# Fitting a minibinder to a BrnT family toxin

The surface this binder covers has an exposed strand edge, a hydrophobic patch between the sheet and a helix, and several arginines around the rim. It belongs to a BrnT family toxin from Pseudomonadota.

Target sequence: MKIEYDQNKREKTLLERGIDFARASEIFAGMHFTAEDCRQDYGEIRKITVGKLDARIVVMVWTPRGNGRRIISMRKANEREIKRFEKYLG

Starting binder, 67 residues: QKKKELKKKMAMMLAILDVLSDEVEDEEEKEEIFSELEKLRKNPSLEAIKEFFNKIGFNPESVSFNQ

Predicted complex (target, then binder):
Amino acid sequence: MKIEYDQNKREKTLLERGIDFARASEIFAGMHFTAEDCRQDYGEIRKITVGKLDARIVVMVWTPRGNGRRIISMRKANEREIKRFEKYLG
Amino acid sequence: QKKKELKKKMAMMLAILDVLSDEVEDEEEKEEIFSELEKLRKNPSLEAIKEFFNKIGFNPESVSFNQ
Repeated sequence: MKIEYDQNKREKTLLERGIDFARASEIFAGMHFTAEDCRQDYGEIRKITVGKLDARIVVMVWTPRGNGRRIISMRKANEREIKRFEKYLG
Repeated sequence: QKKKELKKKMAMMLAILDVLSDEVEDEEEKEEIFSELEKLRKNPSLEAIKEFFNKIGFNPESVSFNQ
């Protein structure tokens, strides 16, 4: 699976949040939840995935690109989100 | 067997609704959404959960759990 992204946004997110888009395949390889975002016509399918990176729960926005996936954004789950996933995932 | 899988599906959908609701940009709308989400958690049904997804702009039929 090929991971794509805007290099400047990857660097900014890594600097500001400590999360690297280039590691998205690790998130997809573990346990994760995905839902499709239909709030707008983005001109492309947009999906939100909740998974883990380095034992932290992360929220990732992405779109399919042929045989690969383009990462649009990544953030840490907030305290409320963490509590919900811990309780249901065990 | 079907009852067990339905409860698991509902639990997964309820868990992701917190994340999806946090993606709403308007803070006033978000506050109302979280108030309604708490009411949903007290008396959940699959139909009410799906209506909630549609209300906040996400496709309830697209929800997946991997691994």

The binder's first helix lies across target Phe33, Val50 and Phe85, while a loop and short strand near its C-terminus follow the target's backbone from His32 to Arg39. All structures and changes in binding described here come from computation, not experiment. Each step mutates the best design so far and is compared with it.

## Step 1: R41F and F65L

What happens with R41F in the binder's second helix and F65L in its strand? The result is a predicted loss. Phe41 removes a like-charge pairing with target Arg84 and reaches Tyr88, while Leu65 keeps the contacts with target Met31 and Phe33. These contacts do not explain the loss, and neither mutation is kept.

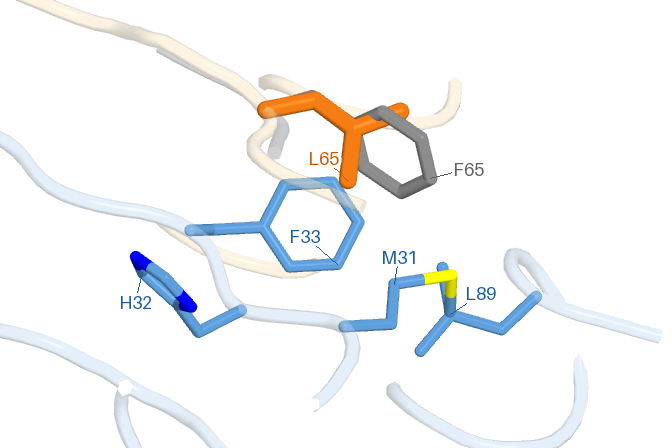
F65L near target Met31, His32 and Phe33, with the old side chain gray, the new one orange and target residues blue. These views use one predicted model apiece and draw its polar contacts as dashes; some don't hold up in repeat predictions, and the text doesn't count them.

## Step 2: I16F

How does the first helix take I16F? It yields a predicted gain. Binder Ile16 rests against target Phe33 and Thr34; phenylalanine keeps both and extends to Ala35, Val50 and Phe85. The larger ring probably fills the hydrophobic patch more completely. I16F is carried forward.

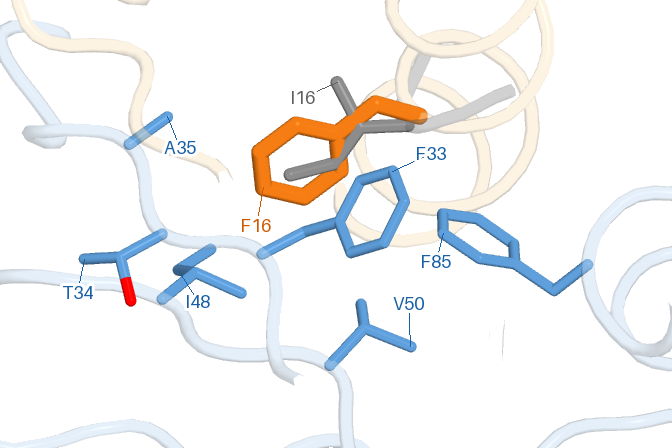
I16F among target Phe33, Thr34, Ala35, Val50 and Phe85.

## Step 3: F16H

Can another ring serve here, as in F16H? The predicted loss is large. Binder His16 still meets target Phe33, Thr34, Ala35 and Phe85, but no longer Val50. Histidine is smaller and polar, and burying its nitrogens among nonpolar groups is likely costly. Phe16 stays.

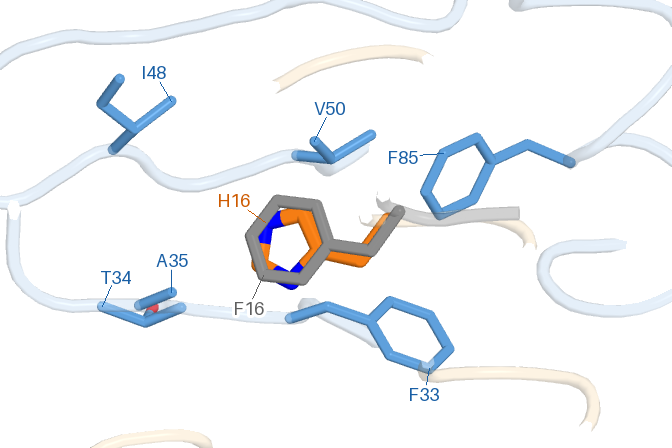
F16H beside target Phe33, Ala35, Val50 and Phe85.

## Step 4: K8R

What about K8R, early in the first helix? Predicted binding is essentially unchanged. Binder Lys8 has no lasting contact with the target, and arginine only grazes target Tyr88, apparently too lightly to matter. The mutation is not adopted.

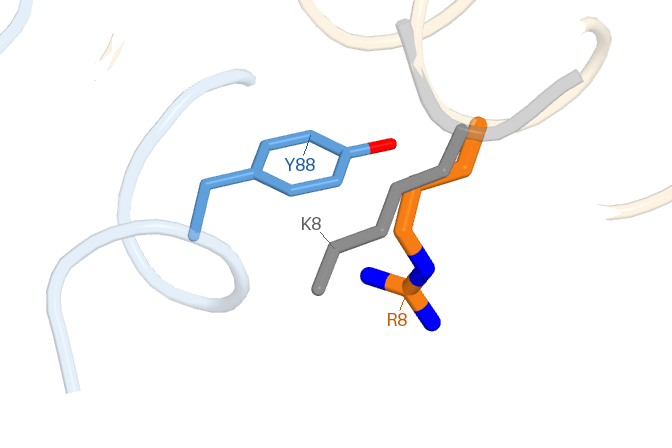
K8R near target Tyr88.

## Step 5: V24K and V63L

What follows from two loop mutations, V24K and V63L? Together they bring a large predicted loss. Binder Val24 only skirts target Arg39, and lysine puts a positive charge near that arginine. Leu63 presses on target Ala35, which valine merely brushed, while binder Glu23 loses its backbone hydrogen bond to Arg39. Repulsion is a plausible cause, but the mutations cannot be separated. Both are dropped.

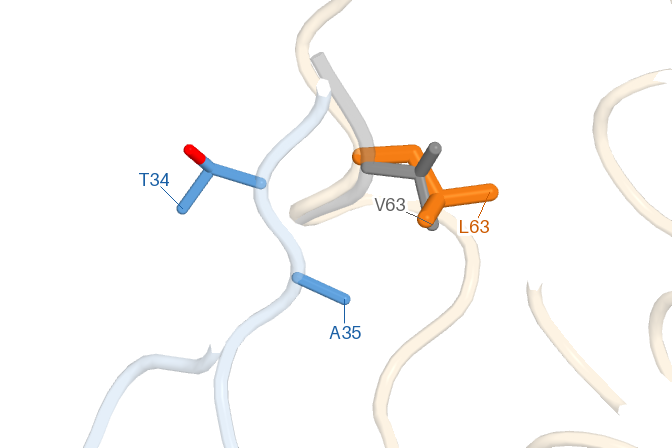
V63L alongside target Thr34 and Ala35.

## Step 6: F34L

Does F34L in the second helix make a difference? The prediction hardly moves. Leucine lies against target Arg80 as phenylalanine does, suggesting that this contact does not require an aromatic ring. The binder retains Phe34.

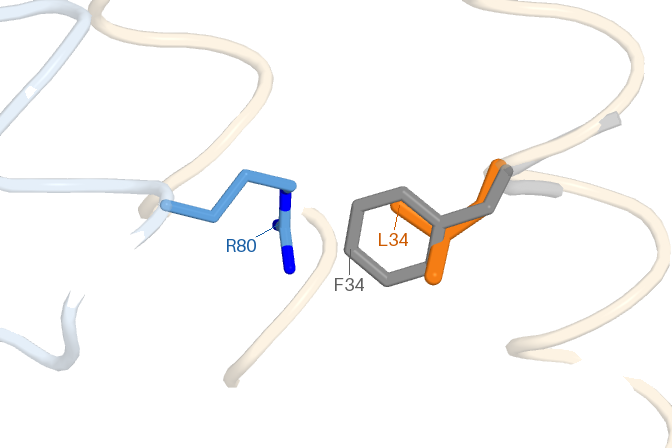
F34L next to target Arg80.

## Step 7: G57P

How does G57P fare in the loop leading to the binder's strand? It causes a large predicted loss. Binder Gly57 forms backbone hydrogen bonds with target Cys38 and Arg39, and proline keeps only the link to Arg39. Proline lacks an amide hydrogen and restricts the backbone, which probably spoils the pairing. Binder Val19 also loses target Val50 and Val59. Gly57 remains.

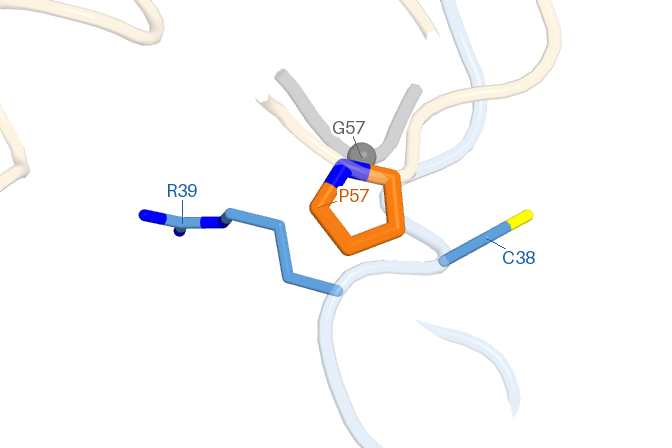
G57P by target Cys38 and Arg39.

## Step 8: A15V and R41P

What if the first helix receives A15V and the second R41P? A large loss is predicted. Binder Ala15 nestles against target Arg84, Phe85 and Tyr88; valine trades Tyr88 for Phe33, and binder Phe16 and Val19 both part from Phe85. Pro41 gives up the contact with target Arg84. Valine may crowd the interface, proline may distort its helix, or both. Neither is kept.

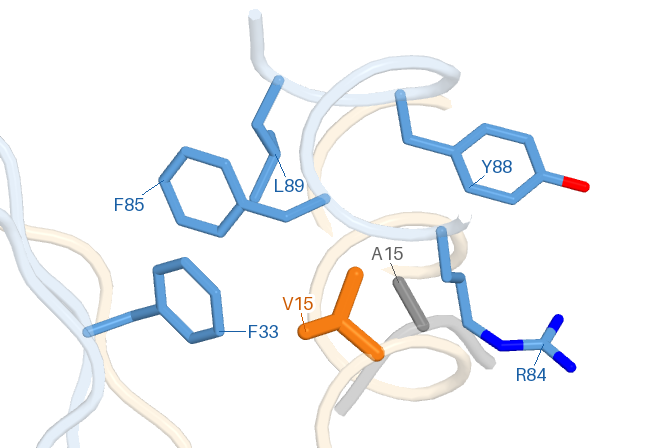
A15V among target Phe33, Arg84, Phe85 and Tyr88.

## Step 9: D18P

What does D18P do within the first helix? The outcome is a large predicted loss. Binder Asp18 forms salt bridges with target Arg80 and Arg84, whereas proline just leans on Arg80. The bridge from binder Glu38 to Arg84 also disappears. Removing the charge and interrupting the helix's hydrogen bonds probably both hurt, so Asp18 stays.

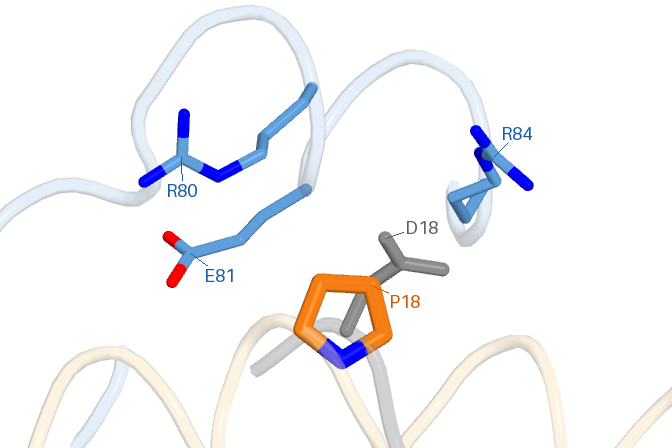
D18P facing target Arg80, Glu81 and Arg84.

## Step 10: K8R and A11G

And if K8R comes with A11G, one helical turn along? There is no clear predicted change. Binder Arg8 now rests on target Tyr88, while Gly11, like alanine, scarcely reaches that ring. The added contact brings no evident net benefit, and the pair is set aside.

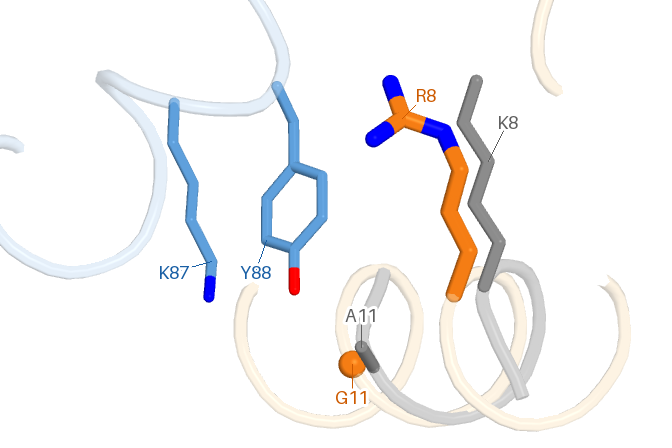
K8R and A11G near target Lys87 and Tyr88.

## Step 11: A11L and G57D

What comes of A11L in the first helix with G57D in the loop? This pair gives a predicted loss. Binder Leu11 still only brushes target Tyr88. Asp57 preserves the backbone bonds to target Cys38 and Arg39 and adds contact with Arg39, though no salt bridge. The loop may prefer glycine's conformational freedom, but the contacts do not explain the result and either mutation could be responsible. Both are discarded.

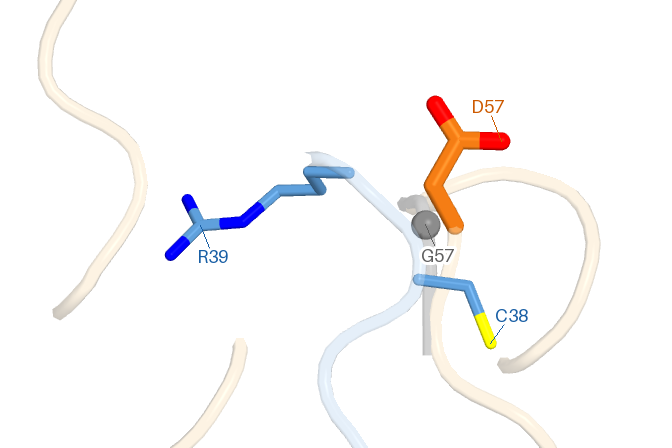
G57D beside target Cys38 and Arg39.

## Step 12: K8R and N66H

How does K8R do alongside N66H in the binder's strand? The combination produces a predicted gain. Binder Arg8 settles against target Tyr88. His66 keeps asparagine's backbone pairing and close contact with target His32, while giving up a further hydrogen bond to it.

Since K8R alone changed little on the same design, the comparison points to His66, possibly in concert with Arg8. The two histidine rings may fit well together, though the contacts do not establish why the pair helps. Both mutations join Phe16 in the best design so far.

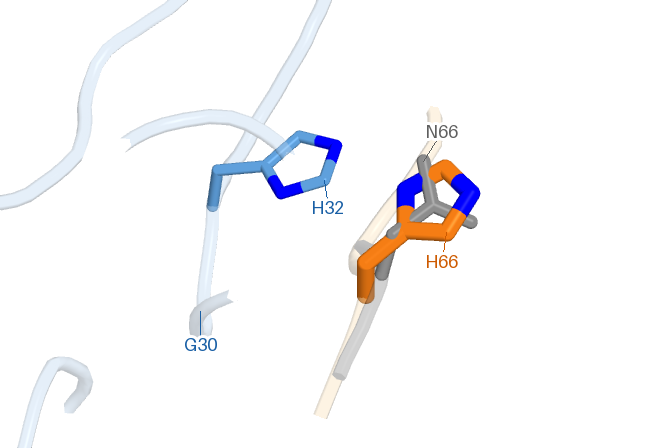
N66H near target Gly30 and His32.

## Step 13: F16H and E23R

What do F16H and E23R, both in the first helix, do to this design? They bring a large predicted loss. Binder His16 trades target Thr34 for Ile48 and keeps Val50, yet still places a polar ring in the hydrophobic patch. Arg23 loses glutamate's salt bridge to target Arg75 and sits near the like-charged Arg39. Either could contribute, and neither is retained.

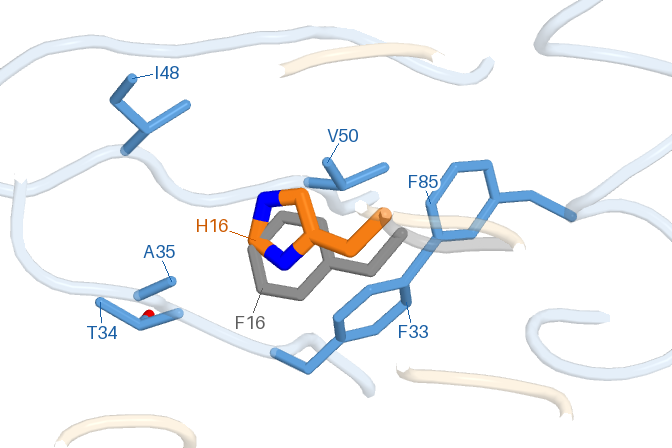
F16H among target Phe33, Ala35, Ile48, Val50 and Phe85.

## Step 14: F16H and S64V

What if F16H is paired with S64V in the strand? The predicted loss is again large. Binder Val64 keeps serine's backbone pairing with target Thr34, while His16 loses target Val50. F16H is the likelier cause, given its effect alone in step 3, but valine's share is unknown. Both are dropped.

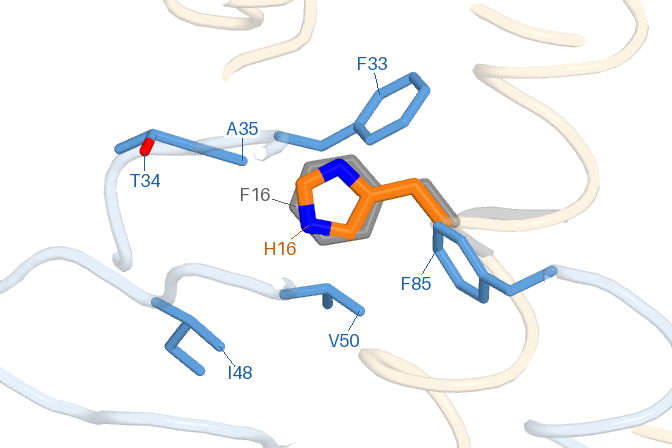
F16H against target Phe33, Thr34, Val50 and Phe85.

## Step 15: E23R

What does E23R do alone? It leads to a predicted loss. Binder Arg23 still touches target Ile48 and finds a salt bridge with Asp37, but it forfeits the one to Arg75 and brings positive charge near Arg39. Its neighbor Asp22 picks up target Arg75 while losing its bonds to Asn78 and Arg80. An acid seems better suited to this position between arginines, and Glu23 stays.

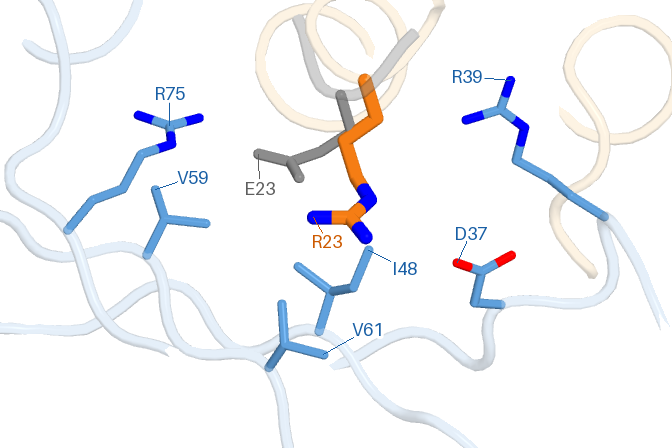
E23R among target Asp37, Arg39, Ile48 and Arg75.

## Step 16: D18E and V63A

How about D18E in the first helix with V63A in the loop? Predicted binding stays about level. Binder Glu18 preserves the salt bridges to target Arg80 and Arg84 and also lies against Arg80 and Glu81. Ala63, like valine, only skims target Thr34 and Ala35. Charge appears to matter more than length at position 18. The pair is not adopted.

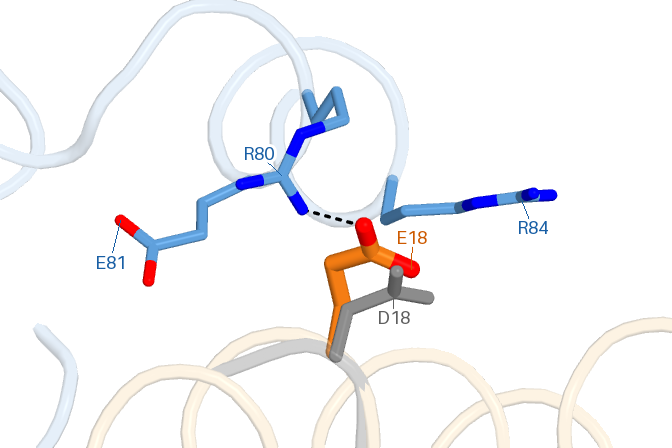
D18E facing target Arg80, Glu81 and Arg84.

## Step 17: F16H

What does F16H do by itself, now that the binder has Arg8 and His66? Once more, a large loss is predicted. Histidine holds on to target Phe33, Thr34 and Ala35 but loses Val50 and Phe85. Its exact contacts vary between steps while the outcome does not, which suggests that its polarity is the main problem. Phe16 is retained.

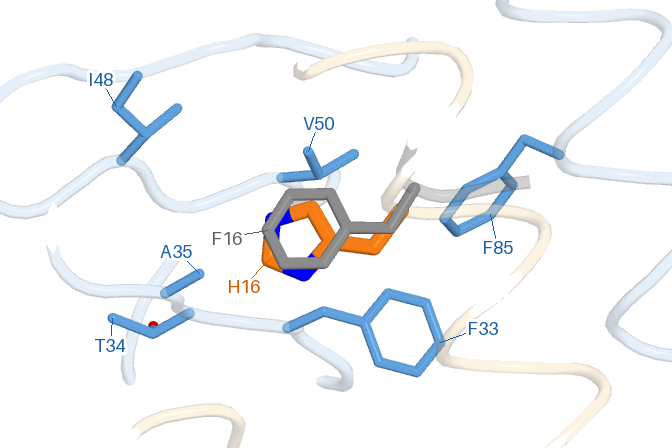
F16H near target Phe33, Ala35, Val50 and Phe85.

## Step 18: A11V and F34Y

What results from A11V in the first helix and F34Y in the second? The answer is a predicted loss. Binder Val11 makes firmer contact with target Tyr88 than alanine does, but binder Ala15 loses that ring. Tyr34 meets target Arg80 as phenylalanine does. Valine may nudge Tyr88 aside, although the new hydroxyl could also be responsible. Neither mutation is kept.

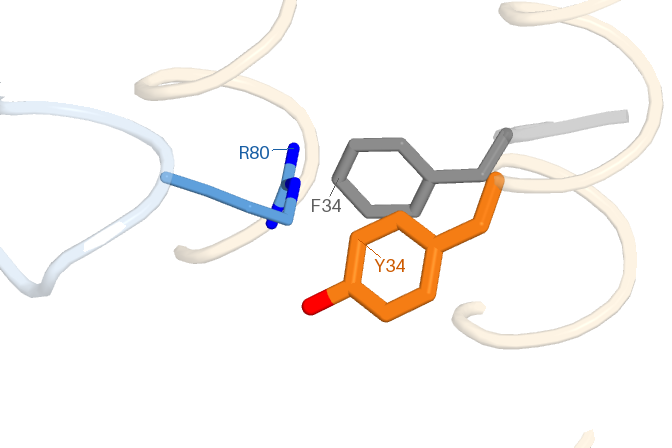
F34Y beside target Arg80.

## What this target wants from a binder

The best design overall comes from step 12 and carries K8R, I16F and N66H. It shows a large predicted gain over the start, with a confidently modelled interface.

Final binder: QKKKELKRKMAMMLAFLDVLSDEVEDEEEKEEIFSELEKLRKNPSLEAIKEFFNKIGFNPESVSFHQ

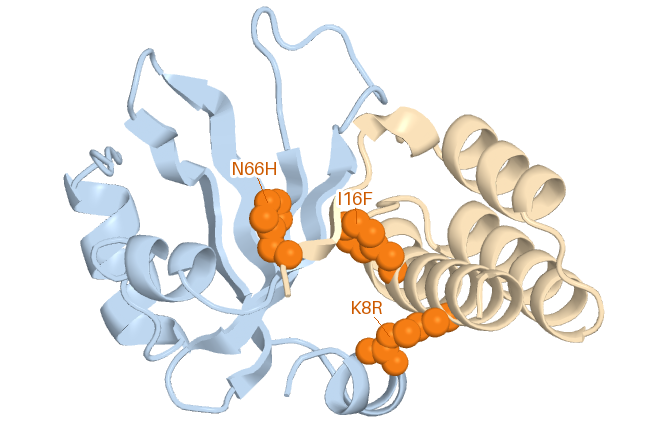
The final complex, with the target pale blue, the binder pale orange and the side chains that differ from the start as orange spheres.

The predictions favor a large, nonpolar aromatic ring at binder position 16, facing target Phe33, Val50 and Phe85. Phenylalanine does better there than isoleucine and far better than histidine. Binder Met12, Ala15, Val19 and Leu20 complete the hydrophobic face. Keeping positions 11 and 15 small looks prudent, though larger residues there were tried only alongside other mutations.

At the rim, the predictions favor acids: aspartate or glutamate at binder position 18 for target Arg80 and Arg84, and glutamate at 23 for Arg75. Position 34 accepts leucine as well as phenylalanine.

Along the strand edge, they favor intact backbone pairing through binder Gly57, Asn59, Ser64 and His66, with His66 against target His32 and accompanied by Arg8 at target Tyr88. They argue against a polar ring in the hydrophobic patch, positive charge near target Arg39, and proline in the binding helix or at position 57.